Binder design against a regulatory LuxR family protein

The target was a regulatory LuxR family protein from Actinomycetes.

Target sequence: MTTMELSGSAKPSNSSLTRRERVVLSNLTEEVTLEQIASKLFVTRNTVKSQVRSVYRKLGVSTRAEAVEWARDAGLYKGDS

Starting binder sequence: SDDSLDDELDEALDELLELLKKNKSIIKEAKDVLGPFSPNIREAFEELEKKDGIDDDDLDELEIMLDAVPSKEMLEKIKEFVEKVKKQ

Here is the predicted structure of the unmutated complex.
Amino acid sequence: MTTMELSGSAKPSNSSLTRRERVVLSNLTEEVTLEQIASKLFVTRNTVKSQVRSVYRKLGVSTRAEAVEWARDAGLYKGDS
Amino acid sequence: SDDSLDDELDEALDELLELLKKNKSIIKEAKDVLGPFSPNIREAFEELEKKDGIDDDDLDELEIMLDAVPSKEMLEKIKEFVEKVKKQ
């Protein structure tokens, strides 16, 4: 189910995204660079890039804005507690 | 799942991005080849055309976007484009 169908669908993320992918996605904001995420997570930039690519494919999104919206709807950001 | 398609796309994208980084002059041609697959792809290349230099963040965003629109046709076009540029 794509994010364009709005929230309320079953969440494929629990079976689709790995733990690492969820961590990377939870740090992906509109303004952050992949280098900054890599620094936070103590991994290489190339590792973050690979994870973000996999996330986009699994979510069916193609832009950062779409990925961020999905993460917000899925509750991956702690600011919504 | 298409694990072999993912690997082939990763390799083809790495080559494409290296060429774009080294030679900004091919951006317009790359846009003409890949832009028809997605308005987002076309717009991304249009933004790159406006810049005097392409940094690694730009290339990363482009790579992620291209990888997210999986198509055997697009993969074949990327491979063709890369081979064409390498012959130049």

Every structure here, like every gain, loss or tie, was computed rather than measured.

1. The first variant put phenylalanine in place of Asp6, a residue of the binder's first helix that formed a salt bridge with target Arg57. This binder was predicted to engage the target about as tightly as the starting design, which remained the incumbent. The ring lay against Arg57, so packing may have made up for the lost charge pair.

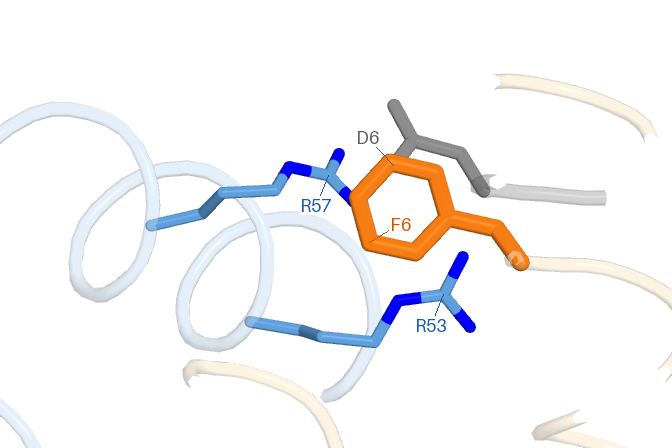
Phenylalanine (orange) in place of binder Asp6 (gray), with target Arg53 and Arg57 in blue. Throughout, dashed lines are the polar contacts of just the one model drawn; the text goes by what most predictions agree on, which may be fewer bonds.

2. Tyrosine went in place of Asp60 and glutamine in place of Val69, both in the binder's fourth helix. Asp60 had rested against target Leu34 and paired with target Arg45 and Lys49, while Val69 grazed target Ser62. There was reason to expect that these edits made binding weaker, and they were dropped. The variant could not be placed reliably on the target, but removing an acid from beside basic residues was a plausible cost.

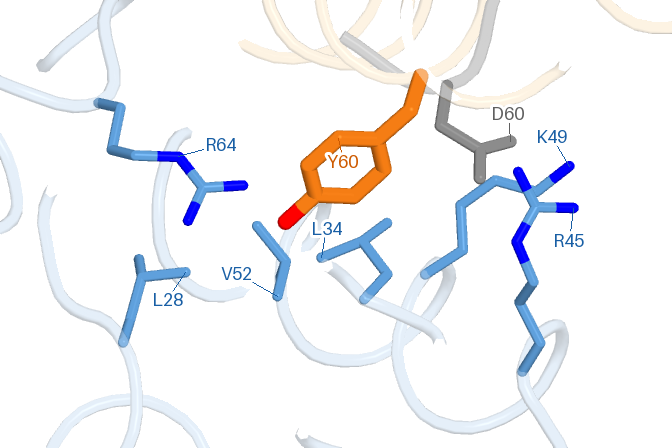
Tyrosine in place of Asp60, overlaid on the earlier pose near target Leu34, Arg45 and Lys49.

3. This variant carried lysine in place of Asp56, tyrosine in place of Glu63 and aspartate in place of Pro70. On the fourth helix, Glu63 had packed and paired with target Lys49, and Asp56 had brushed target Arg45; Pro70, in a loop, just reached target Arg57. Once the edits were introduced, the modelled interaction weakened, and the incumbent stood. No dependable structure emerged. Losing acids near the target's positive charges may have contributed.

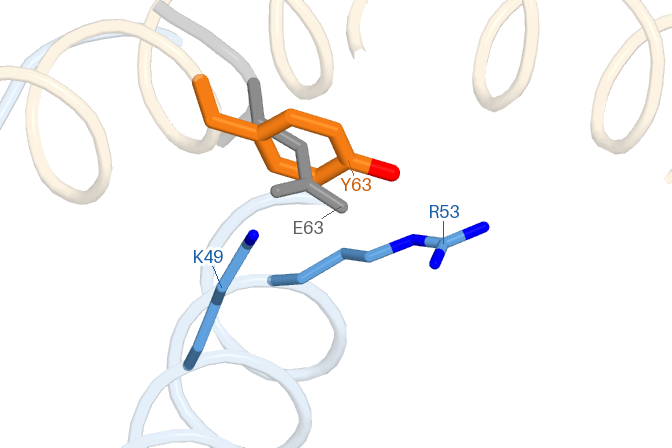
Tyrosine in place of Glu63, with target Lys49 and Arg53.

4. The fourth helix received aspartate in place of Glu61 and valine in place of Ala68. Glu61 had formed a salt bridge with target Arg64, and Ala68 had sat against target Tyr56 and Ser62. For this binder, the computed association was favored over the starting design's, and it became the incumbent. Asp61 kept the bridge and also packed against Arg64, Val68 met target Arg53 and Tyr56, and binder Asp60 gained a hydrogen bond to the backbone of target Leu34. A shorter acid and a larger nonpolar group probably made a closer fit, though their shares could not be separated.

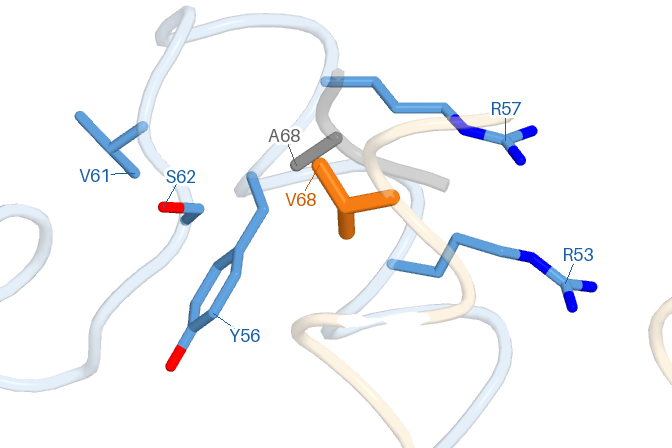
Valine in place of Ala68, with target Arg53, Tyr56 and Ser62.

5. Next came glutamine in place of Asn40, valine in place of Asp60 and tryptophan in place of Val68. From the third helix, Asn40 had hydrogen-bonded to target Ser62 and touched target Thr63. Asp60 had held target Leu34 and Arg45, and Val68 had lain against target Arg53 and Tyr56. All told, the variant was predicted to bind far more weakly and was set aside. Its contacts were uncertain; the missing acid and crowding by tryptophan were both possible causes.

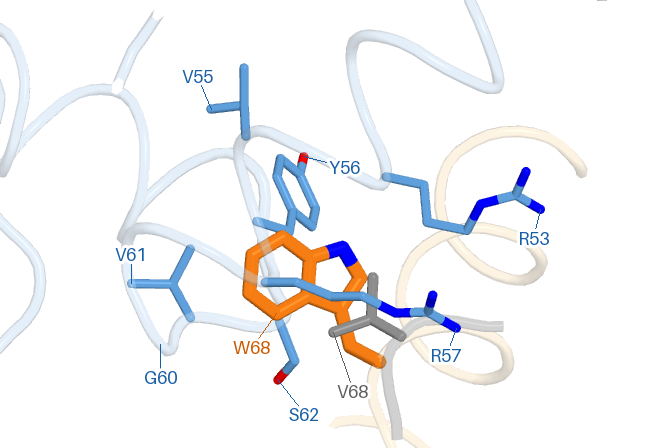
Tryptophan in place of Val68, overlaid on the earlier pose near target Arg53, Tyr56 and Ser62.

6. Arginine went in place of Glu63, which had formed salt bridges with target Arg45 and Lys49, and alanine in place of Val68, which had touched target Arg53 and Tyr56. After these edits, the binder was expected to bind much more loosely, and neither was kept. No binding geometry could be trusted. Arginine presumably met repulsion where glutamate had met attraction, while alanine offered less nonpolar surface.

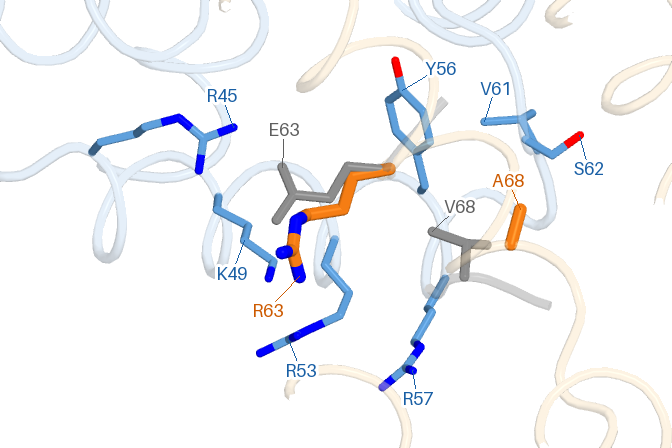
Alanine in place of Val68 and arginine in place of Glu63, overlaid on the earlier pose near target Arg45, Lys49 and Tyr56.

7. The edits were asparagine in place of Asp57, arginine in place of Glu63 and phenylalanine in place of Met65, all on the fourth helix. Asp57 had skimmed target Arg64 and the target loop from Glu31 to Thr33, Glu63 had paired with target Arg45 and Lys49, and Met65 had grazed target Ser62 and Thr63. This binder was predicted to engage the target far less tightly than the incumbent and was discarded. Its placement was unresolved. The charge reversal shared with the previous variant was a natural suspect, though it was not tested alone.

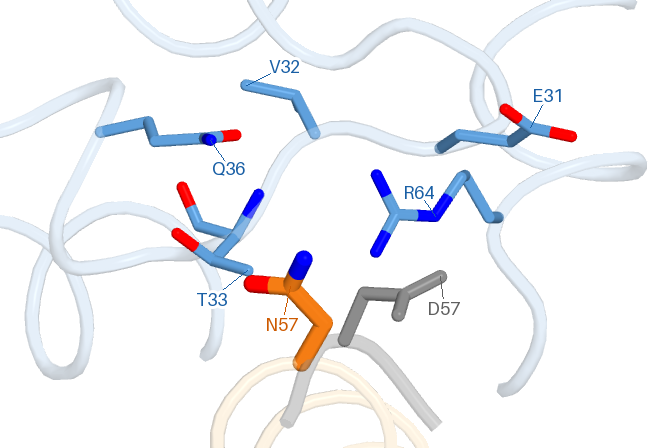
Asparagine in place of Asp57, overlaid on the earlier pose near target Glu31, Thr33 and Arg64.

8. This variant had asparagine in place of both Asp57 and Asp60, and leucine in place of Asp67, further along the same helix. Asp57 had lightly touched the target loop around Val32, and Asp60 had held target Leu34 and Arg45. Asp67 had packed and paired with target Arg53, its backbone bonding to target Arg57. The computed association was disfavored relative to the incumbent, which stayed. Asn57 only brushed target Thr33, Asn60 bonded to the target backbone at Val32 and Leu34 but had no salt bridge, and Leu67 lay against target Lys49. That lysine gained a bridge to binder Asp14 but lost its packing with binder Glu63 and Ile64. The lost charge pairs and packing may have outweighed the new contacts.

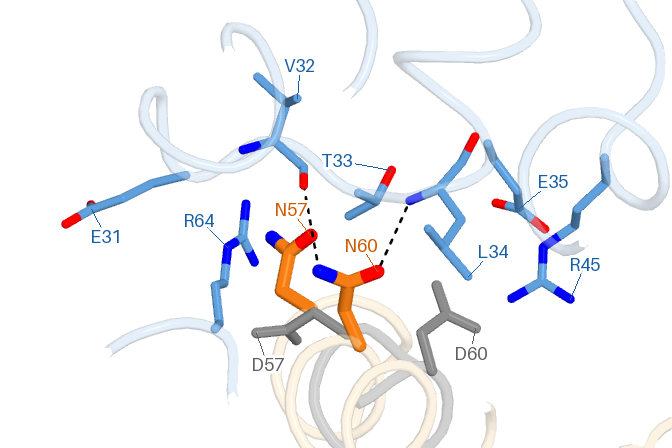
Asparagine in place of Asp60 and Asp57, with target Val32, Thr33, Leu34 and Arg45.

9. Methionine went in place of Glu63, and tyrosine in place of both Ile64 and Asp67. The acids had paired with target Arg45, Lys49 and Arg53, while Ile64 had nestled among target Leu34, Lys49, Val52 and Tyr56. There was reason to expect much weaker binding, and the edits were not retained. Without a reliable structure, one could only infer that tyrosine was too bulky for the isoleucine's site, that the acids were missed, or both.

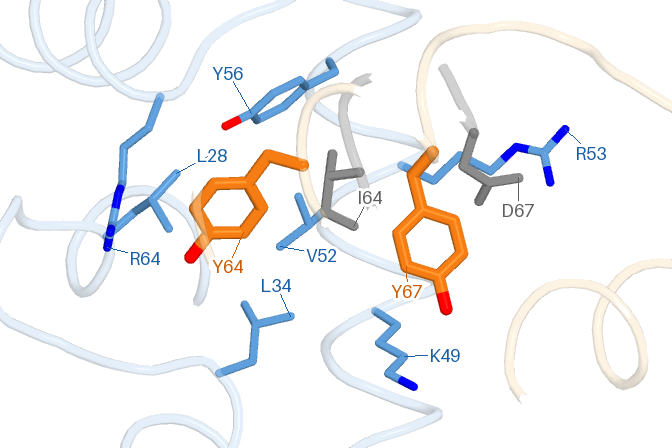
Tyrosine in place of Ile64 and Asp67, with target Leu34, Val52, Arg53 and Tyr56.

10. The binder received phenylalanine in place of Asp6, lysine in place of Asp57 and glycine in place of Pro70. Asp6 and Pro70 had made only glancing contact with target Arg57, as had Asp57 with target Glu31 to Thr33 and Arg64. Once the edits were introduced, the modelled interaction strengthened greatly, and this variant became the incumbent. Phe6 packed against target Arg57, and Gly70 made no lasting contact. Lys57 hydrogen-bonded to the backbone of target Glu30 and lay along target Glu30, Glu31 and Arg64, despite the arginine's like charge. Lysine plausibly suited that acidic loop better than aspartate, but the gain belonged to the edits as a set.

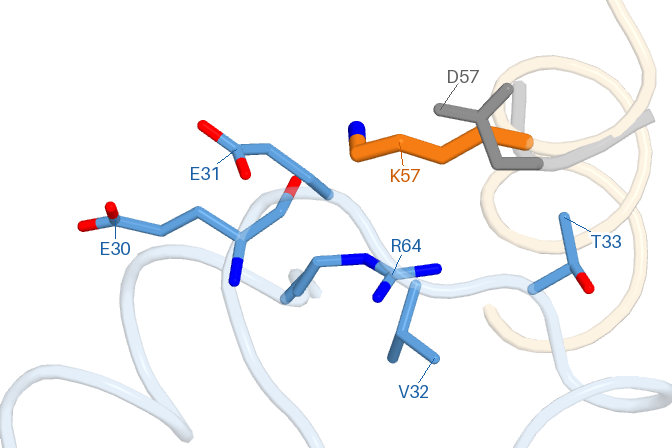
Lysine in place of Asp57, with target Glu30, Glu31 and Arg64.

11. Serine went in place of Asp61, aspartate in place of Glu63 and arginine in place of Ile64. Asp61 had paired with target Arg64, Glu63 with target Arg45 and Lys49, and Ile64 had covered the target patch around Val52. All told, the variant was predicted to bind far more weakly, and the incumbent stood. No clear arrangement emerged. Putting a positive charge into a largely nonpolar site with basic neighbours was probably costly, as was perhaps the loss of Asp61.

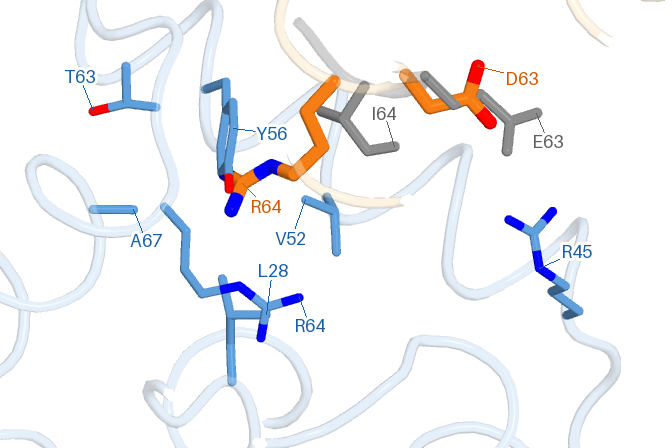
Arginine in place of Ile64 and aspartate in place of Glu63, overlaid on the earlier pose near target Arg45, Val52 and Tyr56.

12. The sole edit was tyrosine in place of Asp60, which had packed against target Leu34, bonded to its backbone and paired with target Arg45. After this edit, the binder was expected to bind much more loosely, so aspartate stayed. The new contacts were uncertain, but the loss could be assigned to one position. A small carboxylate can accept a backbone hydrogen bond while pairing with arginine, a double role that a large neutral ring was unlikely to fill.

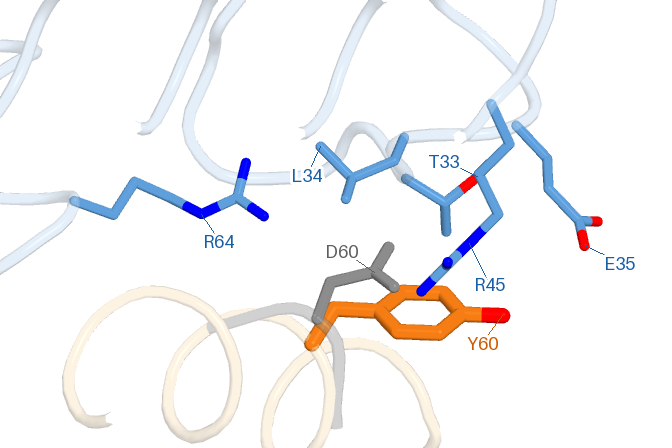
Tyrosine in place of Asp60, with target Thr33, Leu34 and Arg45.

13. This variant bore threonine in place of Asn40, glutamine in place of Glu63 and tyrosine in place of Ile64. Asn40 had met target Ser62 and Thr63, Glu63 had paired with target Arg45 and Lys49, and Ile64 had occupied the patch around target Val52. The binder was predicted to engage the target far less tightly than the incumbent and went no further. Its position could not be established. Like variant 9, it combined a neutral residue at binder position 63 with tyrosine at 64, suggesting that at least one was poorly tolerated.

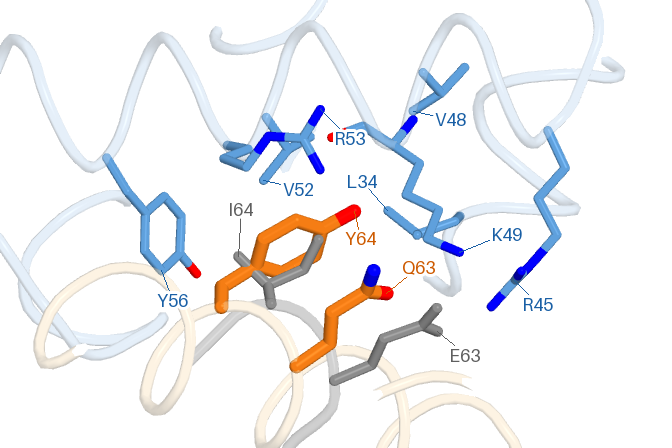
Tyrosine in place of Ile64 and glutamine in place of Glu63, with target Arg45, Lys49, Val52 and Tyr56.

14. Asparagine went in place of Lys57, methionine in place of Ile64 and glutamine in place of Met65. Lys57 had lain along target Glu30, Glu31 and Arg64, Ile64 had touched target Leu34, Lys49, Val52 and Tyr56, and Met65 had skimmed target Ser62 and Thr63. The computed association was strongly disfavored, and the incumbent remained. Both new amides hydrogen-bonded to the target backbone, but Met64 exchanged target Lys49 and Tyr56 for Arg53. Binder Phe6 also left target Arg57, and binder Asn40 left target Ser62 and Thr63. The added bonds apparently could not repay the disturbed packing.

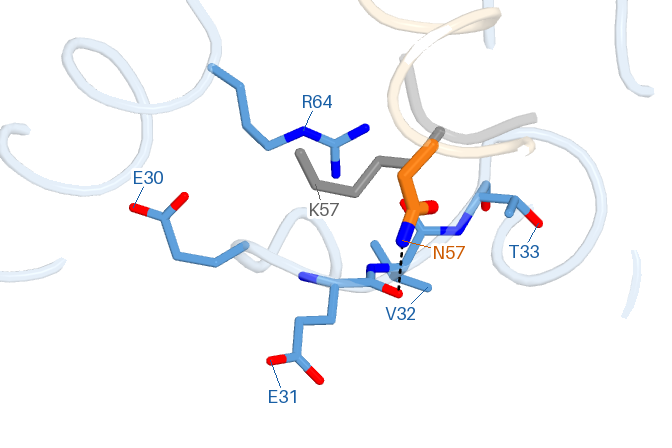
Asparagine in place of Lys57, with target Glu30, Glu31 and Thr33.

15. Leucine was tried alone in place of Asp67, which had packed against target Arg53 and formed a salt bridge with it. There was reason to expect that the edit made binding stronger, and the variant became the incumbent. Leu67 lay against target Lys49 and Arg53, its backbone bonding to the latter, and binder Val68 gained contact with target Ser62. Lysine and arginine have long hydrocarbon stems, and covering them was probably worth more here than the charge pair. The loss in variant 8 therefore likely reflected its other edits or its different background.

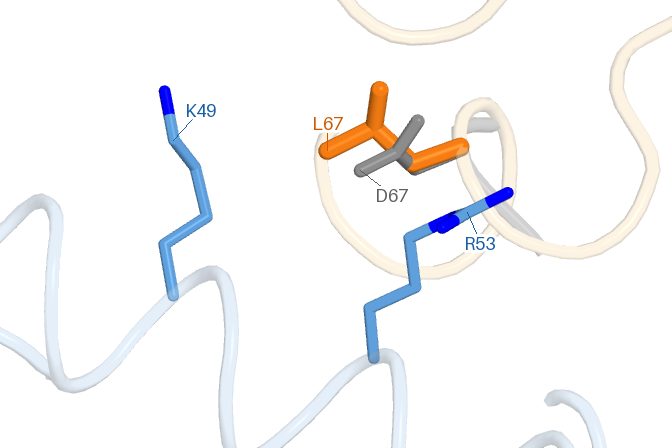
Leucine in place of Asp67, with the old binder overlaid on the new pose near target Lys49 and Arg53.

16. Asparagine went in place of Asp2, in the binder's opening loop, and lysine in place of Glu83, in its fifth helix. Neither old residue had consistently touched the target. Once the edits were introduced, the modelled interaction persisted essentially unaltered, and they were not adopted. The new residues also stayed clear of the target, which probably explained the tie.

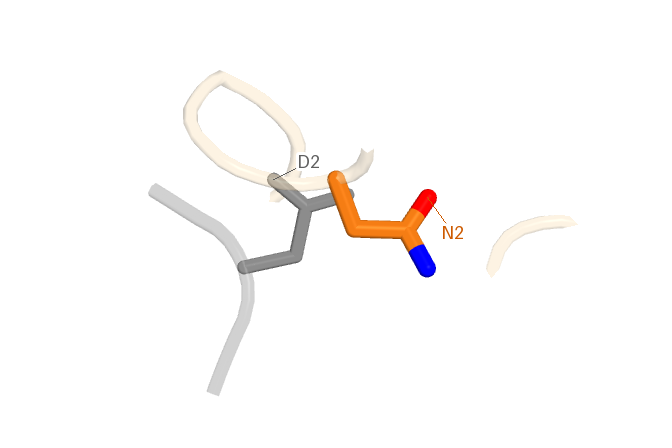
Asparagine in place of Asp2, with no target residue near enough to draw.

17. Lysine was put in place of Asp32 in the binder's second helix, Asn40 in its third and Gly53 in a loop. Only Asn40 had made steady contact, with target Ser62 and Thr63. All told, the variant was predicted to bind about the same, so the incumbent stayed. Lys40 formed a salt bridge with target Glu66, perhaps an even trade for the asparagine's contacts, and the other lysines found no regular partner.

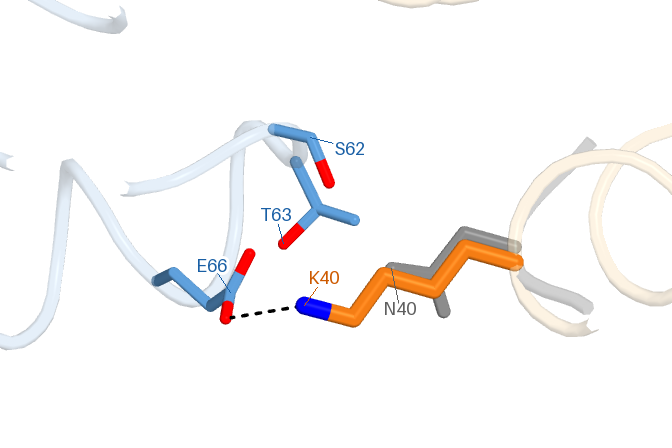
Lysine in place of Asn40, with target Ser62, Thr63 and Glu66.

18. Glutamate went in place of Lys57, which had rested against target Glu31 and Arg64, and aspartate in place of Glu63, which had paired with target Arg45 and Lys49. After these edits, the binder was expected to bind much more loosely, and both were dropped. The contacts did not explain this: Glu57 added a salt bridge with target Arg64, and Asp63 kept the glutamate's partners. Repulsion from the target's acidic loop and the shorter reach of aspartate remained conjectures.

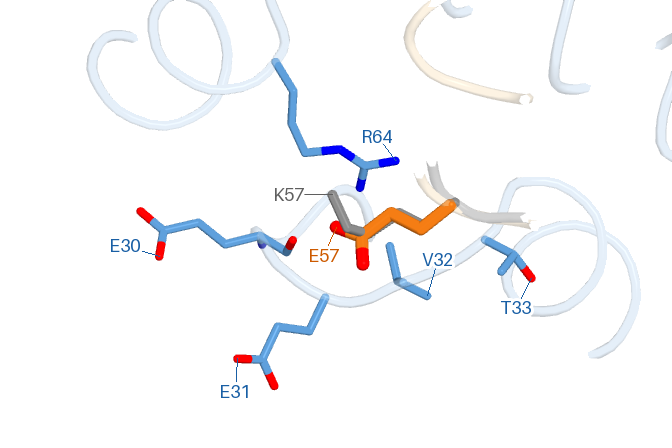
Glutamate in place of Lys57, with target Glu30, Glu31 and Arg64.

The best design overall was variant 15, which carried Phe6, Lys57, Asp61, Leu67, Val68 and Gly70. It was predicted to bind far better than the starting design, with a confidently modelled interface.

Final binder sequence: SDDSLFDELDEALDELLELLKKNKSIIKEAKDVLGPFSPNIREAFEELEKKDGIDDKDLDDLEIMLLVVGSKEMLEKIKEFVEKVKKQ

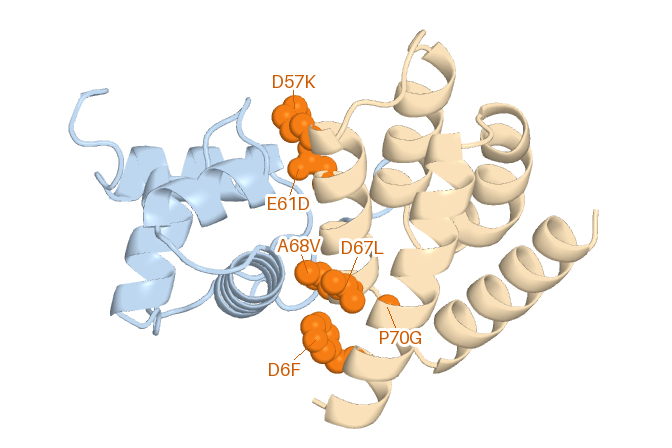
The final complex, with the target in pale blue, the binder in pale orange and the side chains that differ from the start as orange spheres.

The predictions favored a fourth helix that offered the target aliphatic side chains bordered by acids. Binder Ile64 covered target Leu34, Lys49, Val52 and Tyr56, Leu67 lay along target Lys49 and Arg53, and Val68 met target Arg53, Tyr56, Arg57 and Ser62. Beside them, Asp60 joined target Arg45 and the Leu34 backbone, Asp61 paired with target Arg64, and Glu63 with target Arg45 and Lys49. Lys57 faced the target's acidic loop. Among these positions, only 60 and 67 were edited alone, so the other preferences rested on contacts and combined edits. At the margins, binder position 6 tolerated aspartate or phenylalanine, and position 40 asparagine or lysine.

The predictions disfavored every variant that replaced Asp60, Glu63 or Ile64, as well as those that exchanged Val68 for tryptophan or alanine, or Lys57 for asparagine or glutamate. An extra salt bridge or hydrogen bond was no assurance of a gain. What they favored was a binder with acids at 60, 61 and 63, lysine at 57, and medium-sized, branched nonpolar side chains at 64, 67 and 68.